# Designing an antibody against a Roadblock/LAMTOR2 domain-containing protein

The target is a Roadblock/LAMTOR2 domain-containing protein, modelled with this sequence: MPRGRKRRVKTMNVKKLTNATKILKEDLGEALIATDIWATQDGQSIVGINTQPQACALFNRITNYLAEALKASGFPELGRYYFIDLAENHMVVIIPLGTYQWGILLDTTKMQLGLLLNVVLPNALTAFTEAAAE

The starting binder is an antibody Fv with two chains, VH and VL: VH: QVKLVESGGGVVQPGRSLRLSCEASGFTLKDFNMHWVRQAPGKGLEWVAVIWLFGDITYYADSVKGRFTISRDNSKNTVFMQMDSLRAEDTAVYYCHRLRNLIKNYFDYWGQGTLVTVSS VL: DIQMTQSPSTLSASVGDRVTITCRASQFISDQLAWYQQKPGKAPKLLIYKASNLHSGVPSRFSGSGSETHFTLTISSLQPDDVATYYCQENFRTPWTFGQGTKVEIK

A model of the two together, with the target as the first chain:
Amino acid sequence: MPRGRKRRVKTMNVKKLTNATKILKEDLGEALIATDIWATQDGQSIVGINTQPQACALFNRITNYLAEALKASGFPELGRYYFIDLAENHMVVIIPLGTYQWGILLDTTKMQLGLLLNVVLPNALTAFTEAAAE
Amino acid sequence: QVKLVESGGGVVQPGRSLRLSCEASGFTLKDFNMHWVRQAPGKGLEWVAVIWLFGDITYYADSVKGRFTISRDNSKNTVFMQMDSLRAEDTAVYYCHRLRNLIKNYFDYWGQGTLVTVSS
Amino acid sequence: DIQMTQSPSTLSASVGDRVTITCRASQFISDQLAWYQQKPGKAPKLLIYKASNLHSGVPSRFSGSGSETHFTLTISSLQPDDVATYYCQENFRTPWTFGQGTKVEIK
């Protein structure tokens, strides 16, 4: 029997992840309601701004379901991120990155979609990928 | 008005089992994370277990893993804790605790507690 | 697991004194910290949630501050009704660890 990989949670650079969330806050200003970076394994937050532990667990489950459904259906697998438009002028953006996920809750009345797609998310992806590397 | 009532405590010998119940009224159980917290006589508070509002996701303190099982029946508005292989160190008052962390709101309610005594 | 260290373990003060209790987390917990008051024979009662938010019905002499790993509960003017044991609890990652408690007494 192949042994399940004993995965010690690597010493993450919490400082780098915290800095990534600060950059996100600077980019989004008042449009940012809450953000968390959490572990895929248990859906529990590692760092964040106005952290929402229940939302971490919820969206961790949604991401895992989406990934499994796409794979099982033969559809292209989940890409770099997805959005959910929500009632009351809210939107959530989820960036899954292997053993981590980054969730972003936005006020859509204070956000420009072009800025989000062309500046904010590219910056967030770069920062997240660099922080999650080793 | 919110109310939590724990029951099922008592005196048992080591190695035996008990099942605790926590009946909720004044709110809909399925919308909340529900916790058990215990307090040994003369000691501080110790978190024991949680069942999350969605998917019956559960987490346990290391001291009870494999022996205790938290569950809920939303149709009866009741949370349970099955306690197997009880030990003397499990002697405590067990509180049922409701906590919901909404973006704007934070709600907290505790039951009155039920005493579990594990002794020879 | 996150370790929560409260200080002091016991605190004696006079009515009217300003009282400060500290709670330190062994790792980042954002602002996910609650303060509870417990009187003998009673269930705990929430005072402060998310480090600094006063729970409904709690007297305004109670306040909380801090973030990340260092937190304080302050009673601006101690009253006889405040004699109790106070606990901090992190609500960031399971297990949701309590501090060991601070017993507050009147001199």

The site on the target runs from a loop carrying Asp42, Gln44 and Ser45 through a short strand of Ile46, Val47 and Gly48. It continues along a polar loop, Asn50 to Gln52, into a helical stretch from Pro53 to Arg61. The strand residues Ile33, His90 and Leu105 complete it.

Structures and outcomes here are computed rather than measured, so each change in binding reflects how a prediction rates that variant's interface. Each variant is built on, and compared with, the best so far, called the working design. Antibody residues are marked VH or VL and numbered sequentially along each chain.

## The CDR loops of VH and VL

What happens when VL asparagine 91 goes to leucine and VL phenylalanine 92 to alanine? The variant ranks worse than the starting design. CDR-L3 gives up an amide and an aromatic ring, but neither antibody can be placed reliably on the target, so contacts cannot explain the difference.

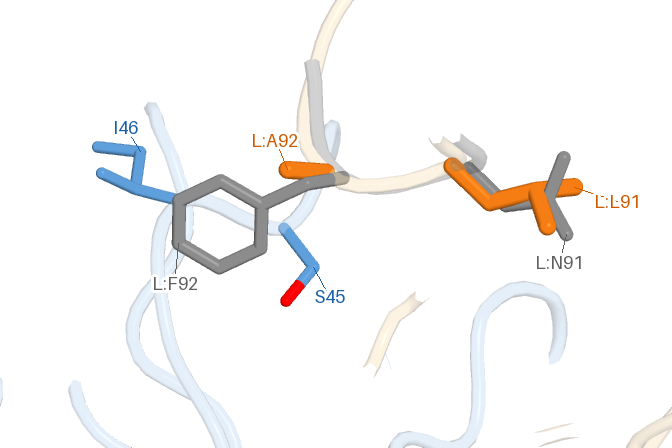
VL asparagine 91 to leucine and phenylalanine 92 to alanine are overlaid near target Ser45 and Ile46, with old side chains gray, new ones orange and target residues blue. Only one of the repeated predictions is pictured each time, with dashes for its possible hydrogen bonds; the text follows the consensus of the predictions, so the two can differ.

How about VH tyrosine 59 to lysine with VH leucine 102 to glutamine? The predicted effect is negative. The mutations make CDR-H2 and CDR-H3 more polar, perhaps removing useful packing surface, though the binding mode remains uncertain.

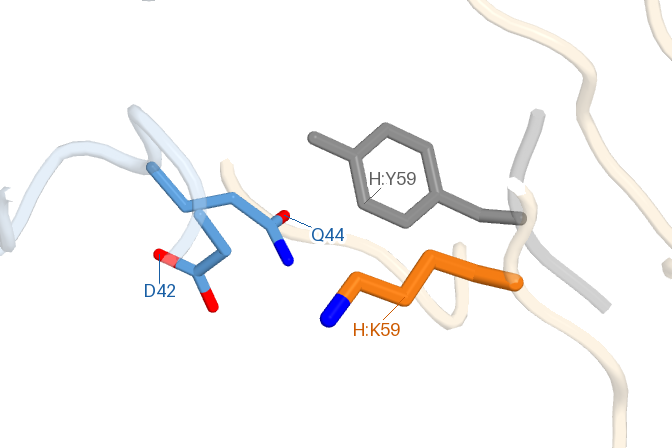
VH tyrosine 59 to lysine is shown beside target Asp42 and Gln44.

What comes of VH asparagine 101 to methionine plus VL threonine 94 to serine? This pair scores below the starting design. CDR-H3 trades an amide for a flexible hydrophobic chain and CDR-L3 loses a methyl group, again with no dependable complex to interpret.

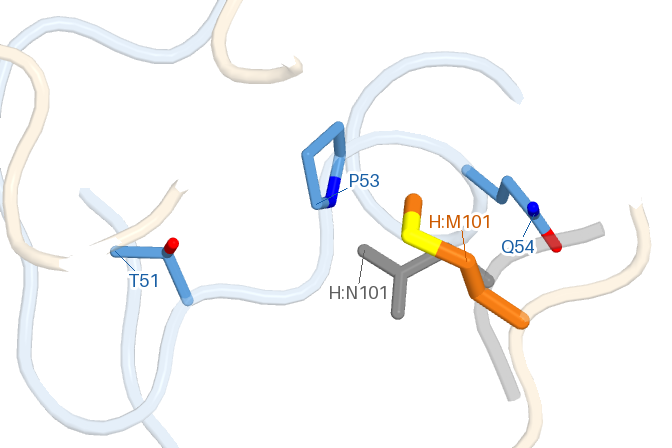
VH asparagine 101 to methionine appears with target Thr51, Pro53 and Gln54.

And VL phenylalanine 28 to tyrosine with VL threonine 94 to phenylalanine? The variant ranks worse. An extra hydroxyl in CDR-L1 and a bulky ring in CDR-L3 leave the antibody's position unresolved, and the starting sequence remains the working design.

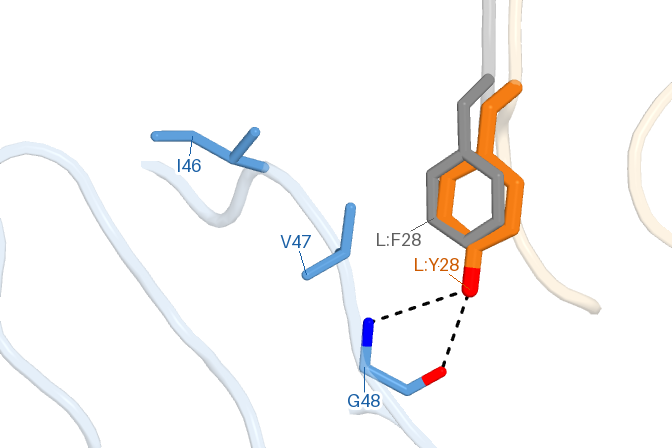
VL phenylalanine 28 to tyrosine is drawn near target Ile46, Val47 and Gly48.

## The polar loop and the helix

What do VL serine 30 to aspartate and VL tryptophan 96 to phenylalanine do together? The modelled interface improves greatly, and both mutations enter the working design. The antibody now takes up a defined position, in which VL Asp30 of CDR-L1 rests against target Thr51 and hydrogen bonds to its side chain and backbone.

A carboxylate is a good acceptor for both a hydroxyl and a backbone NH, making it a plausible anchor. VL Phe96 in CDR-L3 has no consistent contact with the target, but it could influence loop shape, so the credit cannot be divided.

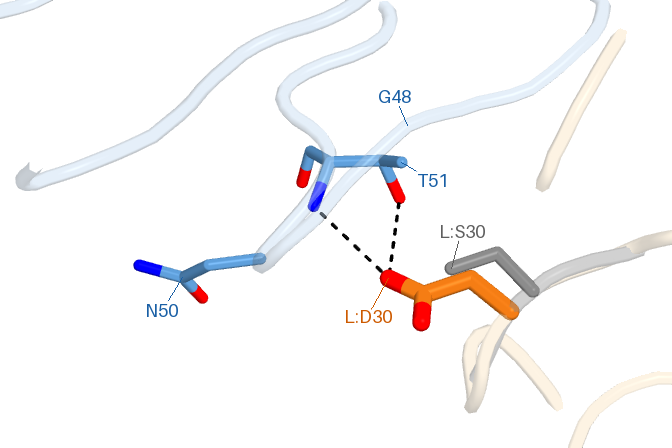
VL serine 30 to aspartate is shown with target Gly48, Asn50 and Thr51.

What if VH aspartate 56 changes to isoleucine? The variant scores far below the working design. VH Asp56 in CDR-H2 forms a salt bridge with target Arg61, and with isoleucine there the prediction no longer settles on a complex. Losing the charge pair is the likely cause, since a hydrocarbon cannot replace it.

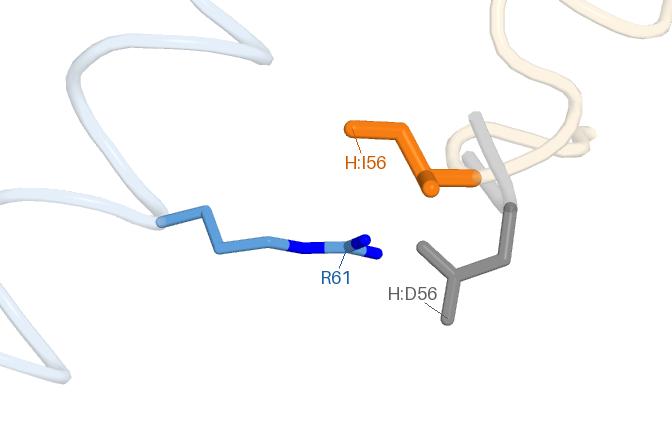
VH aspartate 56 to isoleucine is overlaid on the earlier pose beside target Arg61.

How does VH isoleucine 103 to leucine fare? It ranks better and is carried forward. In this CDR-H3 position, isoleucine only grazes target Gln52, whereas leucine hydrogen bonds to it through the antibody backbone. Moving the side chain's branch one carbon outward may give the main chain the freedom to make that bond.

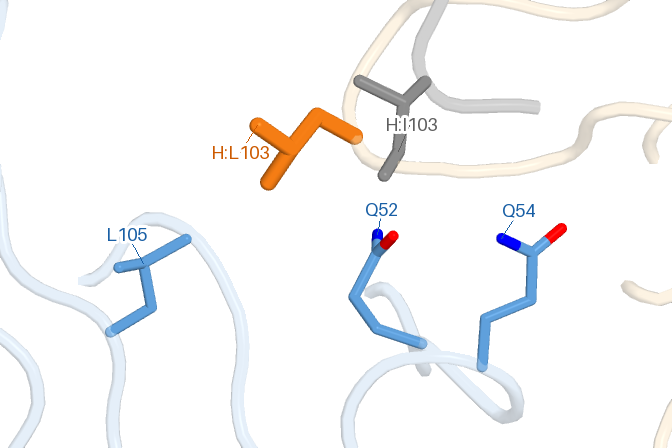
VH isoleucine 103 to leucine appears among target Gln52, Gln54 and Leu105.

## The short strand and its neighbours

What follows from VH leucine 53 to isoleucine with VL phenylalanine 92 to tryptophan? The predicted effect is strongly negative. In the working design, VH Leu53 of CDR-H2 just brushes target Gln54, while VL Phe92 lies against target Ser45, Ile46 and Thr51. The variant has no reliable placement. Tryptophan may be too large for that patch, although the VH mutation could also disturb its own loop.

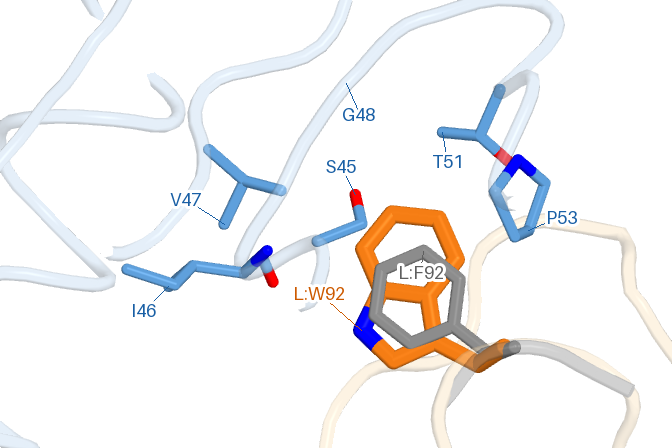
VL phenylalanine 92 to tryptophan is overlaid on the earlier pose near target Ser45, Ile46 and Thr51.

What about VL aspartate 30 to glycine and VL phenylalanine 92 to glycine? This variant ranks far worse. Two side chains that meet target Thr51 disappear, and the binding mode becomes uncertain. Lost hydrogen bonds, lost packing and more flexible loops could all contribute.

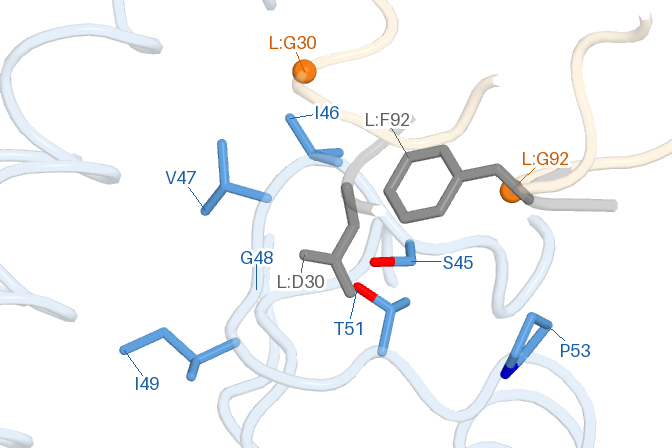
VL aspartate 30 to glycine and phenylalanine 92 to glycine are shown with target Ser45 through Ile49, Thr51 and Pro53.

## The flanks of the site

What is the effect of VH lysine 104 to tyrosine plus VL aspartate 31 to glutamate? The pair scores above the working design, and both mutations are kept. VH Lys104 in CDR-H3 has no lasting partner on the target, but tyrosine hydrogen bonds to target His90. A rigid ring ending in a hydroxyl may suit histidine better than a mobile positive charge does.

Elsewhere, VH Leu102 gains packing with target Ala55, while VH Phe54 loses its packing with target Gln54. VL position 31 in CDR-L1 makes no regular contact with either side chain, though an indirect contribution remains possible.

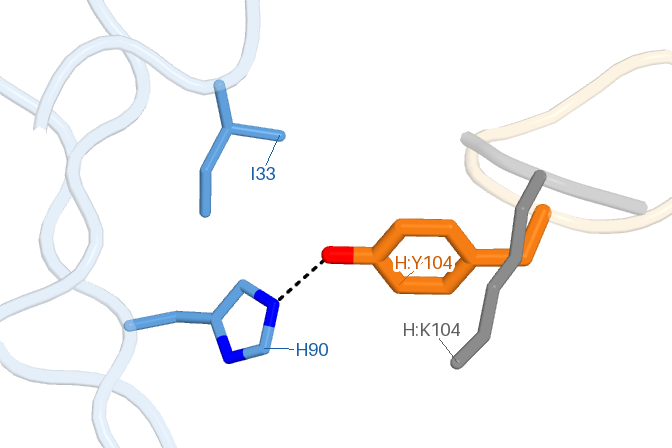
VH lysine 104 to tyrosine is drawn beside target Ile33 and His90.

Where does VL phenylalanine 28 to leucine lead? The modelled interface deteriorates. The ring sits against target Val47, while leucine only skims target Thr18, suggesting that it lacks the reach or flat surface to cover the valine. Contacts also rearrange farther away: VH Asn33 gains a hydrogen bond to target Gln54, but VL Gln32 loses its packing against target Pro53.

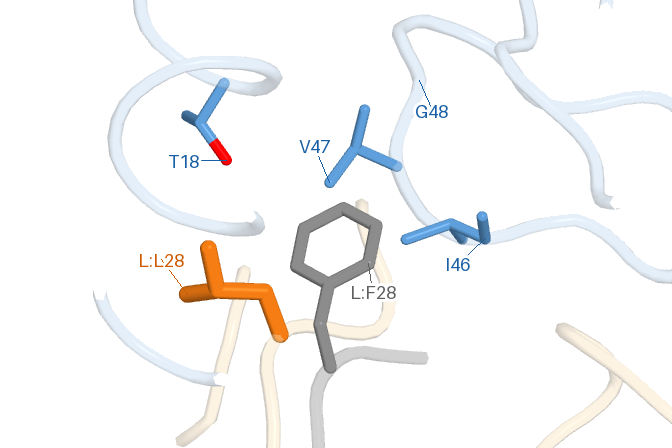
VL phenylalanine 28 to leucine appears with target Thr18, Ile46, Val47 and Gly48.

## CDR-L3 and CDR-H3

What happens with VL threonine 94 to arginine? It ranks worse than the working design. Threonine hydrogen bonds to target Gln44 through both side chain and backbone. Arginine keeps the backbone bond and the packing, but its side chain bonds to the backbone of target Asp42 instead.

Meanwhile, VH Tyr59 loses its hydrogen bonds to both of those target residues. The long side chain seems to disrupt a compact network, and new contacts, such as VL Lys50 bonding to target Asn50, apparently do not compensate.

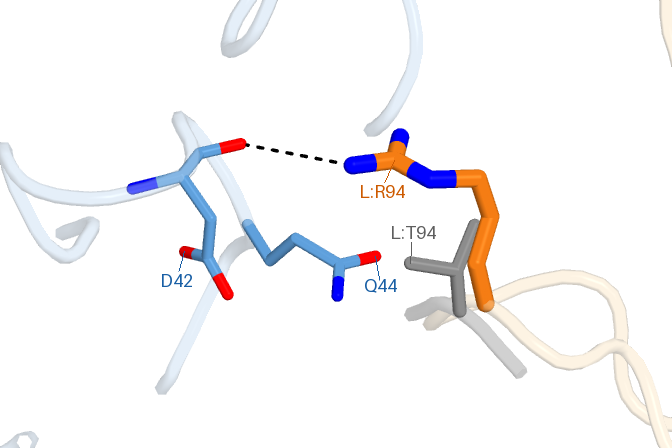
VL threonine 94 to arginine is shown next to target Asp42 and Gln44.

How do VH leucine 102 to alanine and VL phenylalanine 92 to alanine perform? Together they score far below the working design. VH Leu102 covers target Gln54 and Ala55, whereas alanine makes only glancing contact with target Gln52 and Gln54. VL Ala92 gains a backbone hydrogen bond to target Thr51 but gives up the ring's packing.

The antibody shifts, and VH Leu103 picks up packing while losing its hydrogen bond to target Gln52. One or both of the larger side chains probably help hold the binder in position.

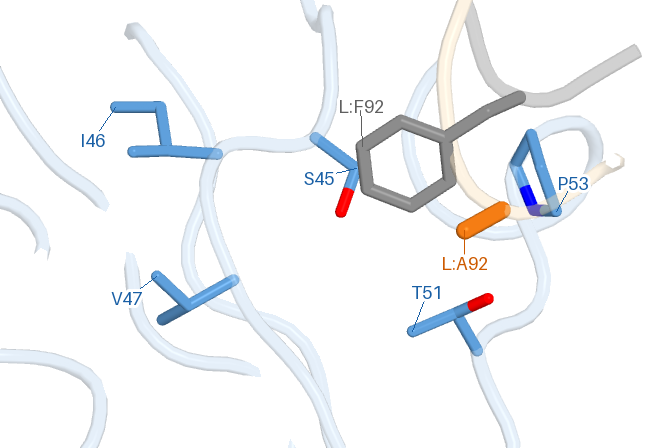
VL phenylalanine 92 to alanine is drawn near target Ser45, Ile46 and Thr51.

And what of VH phenylalanine 107 to glutamate with VL threonine 94 to tyrosine? The predicted effect is negative. VL Tyr94 keeps the packing and backbone bond with target Gln44, but threonine's side-chain bond to it is gone, as is that of VH Tyr59. This echoes the arginine variant. Neither residue at VH position 107 engages the target steadily, though a new charge could unsettle CDR-H3.

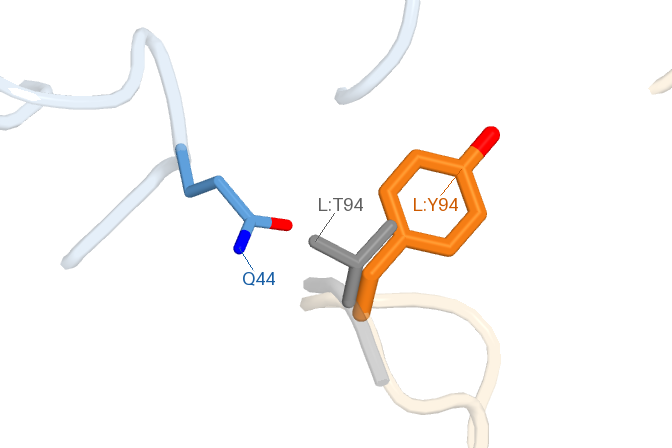
VL threonine 94 to tyrosine appears beside target Gln44.

## The whole interface

The best design combines VH isoleucine 103 to leucine and lysine 104 to tyrosine with VL serine 30 to aspartate, aspartate 31 to glutamate and tryptophan 96 to phenylalanine. It ranks far better than the start, and its interface is predicted with moderate confidence.

Its sequence is: VH: QVKLVESGGGVVQPGRSLRLSCEASGFTLKDFNMHWVRQAPGKGLEWVAVIWLFGDITYYADSVKGRFTISRDNSKNTVFMQMDSLRAEDTAVYYCHRLRNLLYNYFDYWGQGTLVTVSS VL: DIQMTQSPSTLSASVGDRVTITCRASQFIDEQLAWYQQKPGKAPKLLIYKASNLHSGVPSRFSGSGSETHFTLTISSLQPDDVATYYCQENFRTPFTFGQGTKVEIK

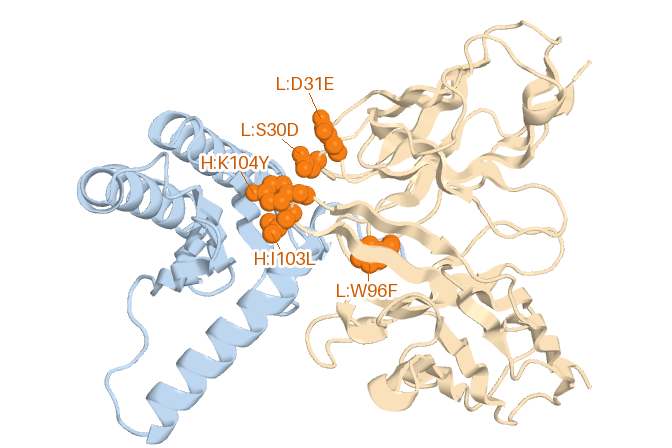
The final complex shows the target in pale blue and the binder in pale orange, with side chains that differ from the start as orange spheres.

On the VL side, the predictions favor hydrogen-bonding partners for target Thr51, supplied by VL Asp30 and Gln32. They also favor phenylalanines along the short strand, with VL Phe28 on target Val47 and VL Phe92 over target Ser45, Ile46 and Thr51. The case for VL Phe92 is consistent, but rests on paired mutations. Around target Asp42 and Gln44, the preferred arrangement is a small, polar VL Thr94 alongside VH Tyr59, with VL Arg93 forming a salt bridge to the aspartate.

On the VH side, aromatic and aliphatic side chains cover the target's helix: VH Trp52, Phe54, Ile57 and Leu102. The backbones of VH Asn101 and Leu103 bond to target Gln54 and Gln52 respectively, and VH Tyr104 reaches target His90. Aspartate is strongly preferred to isoleucine at VH position 56, although its salt bridge to target Arg61 is not among the final model's steady contacts.

The predictions argue against bulky residues at VL position 94, against replacing either VL phenylalanine on the strand, and against trimming contact residues to alanine or glycine. They favor well-placed polar groups on the target's loops, with closely fitting hydrophobic side chains on its strand and helix.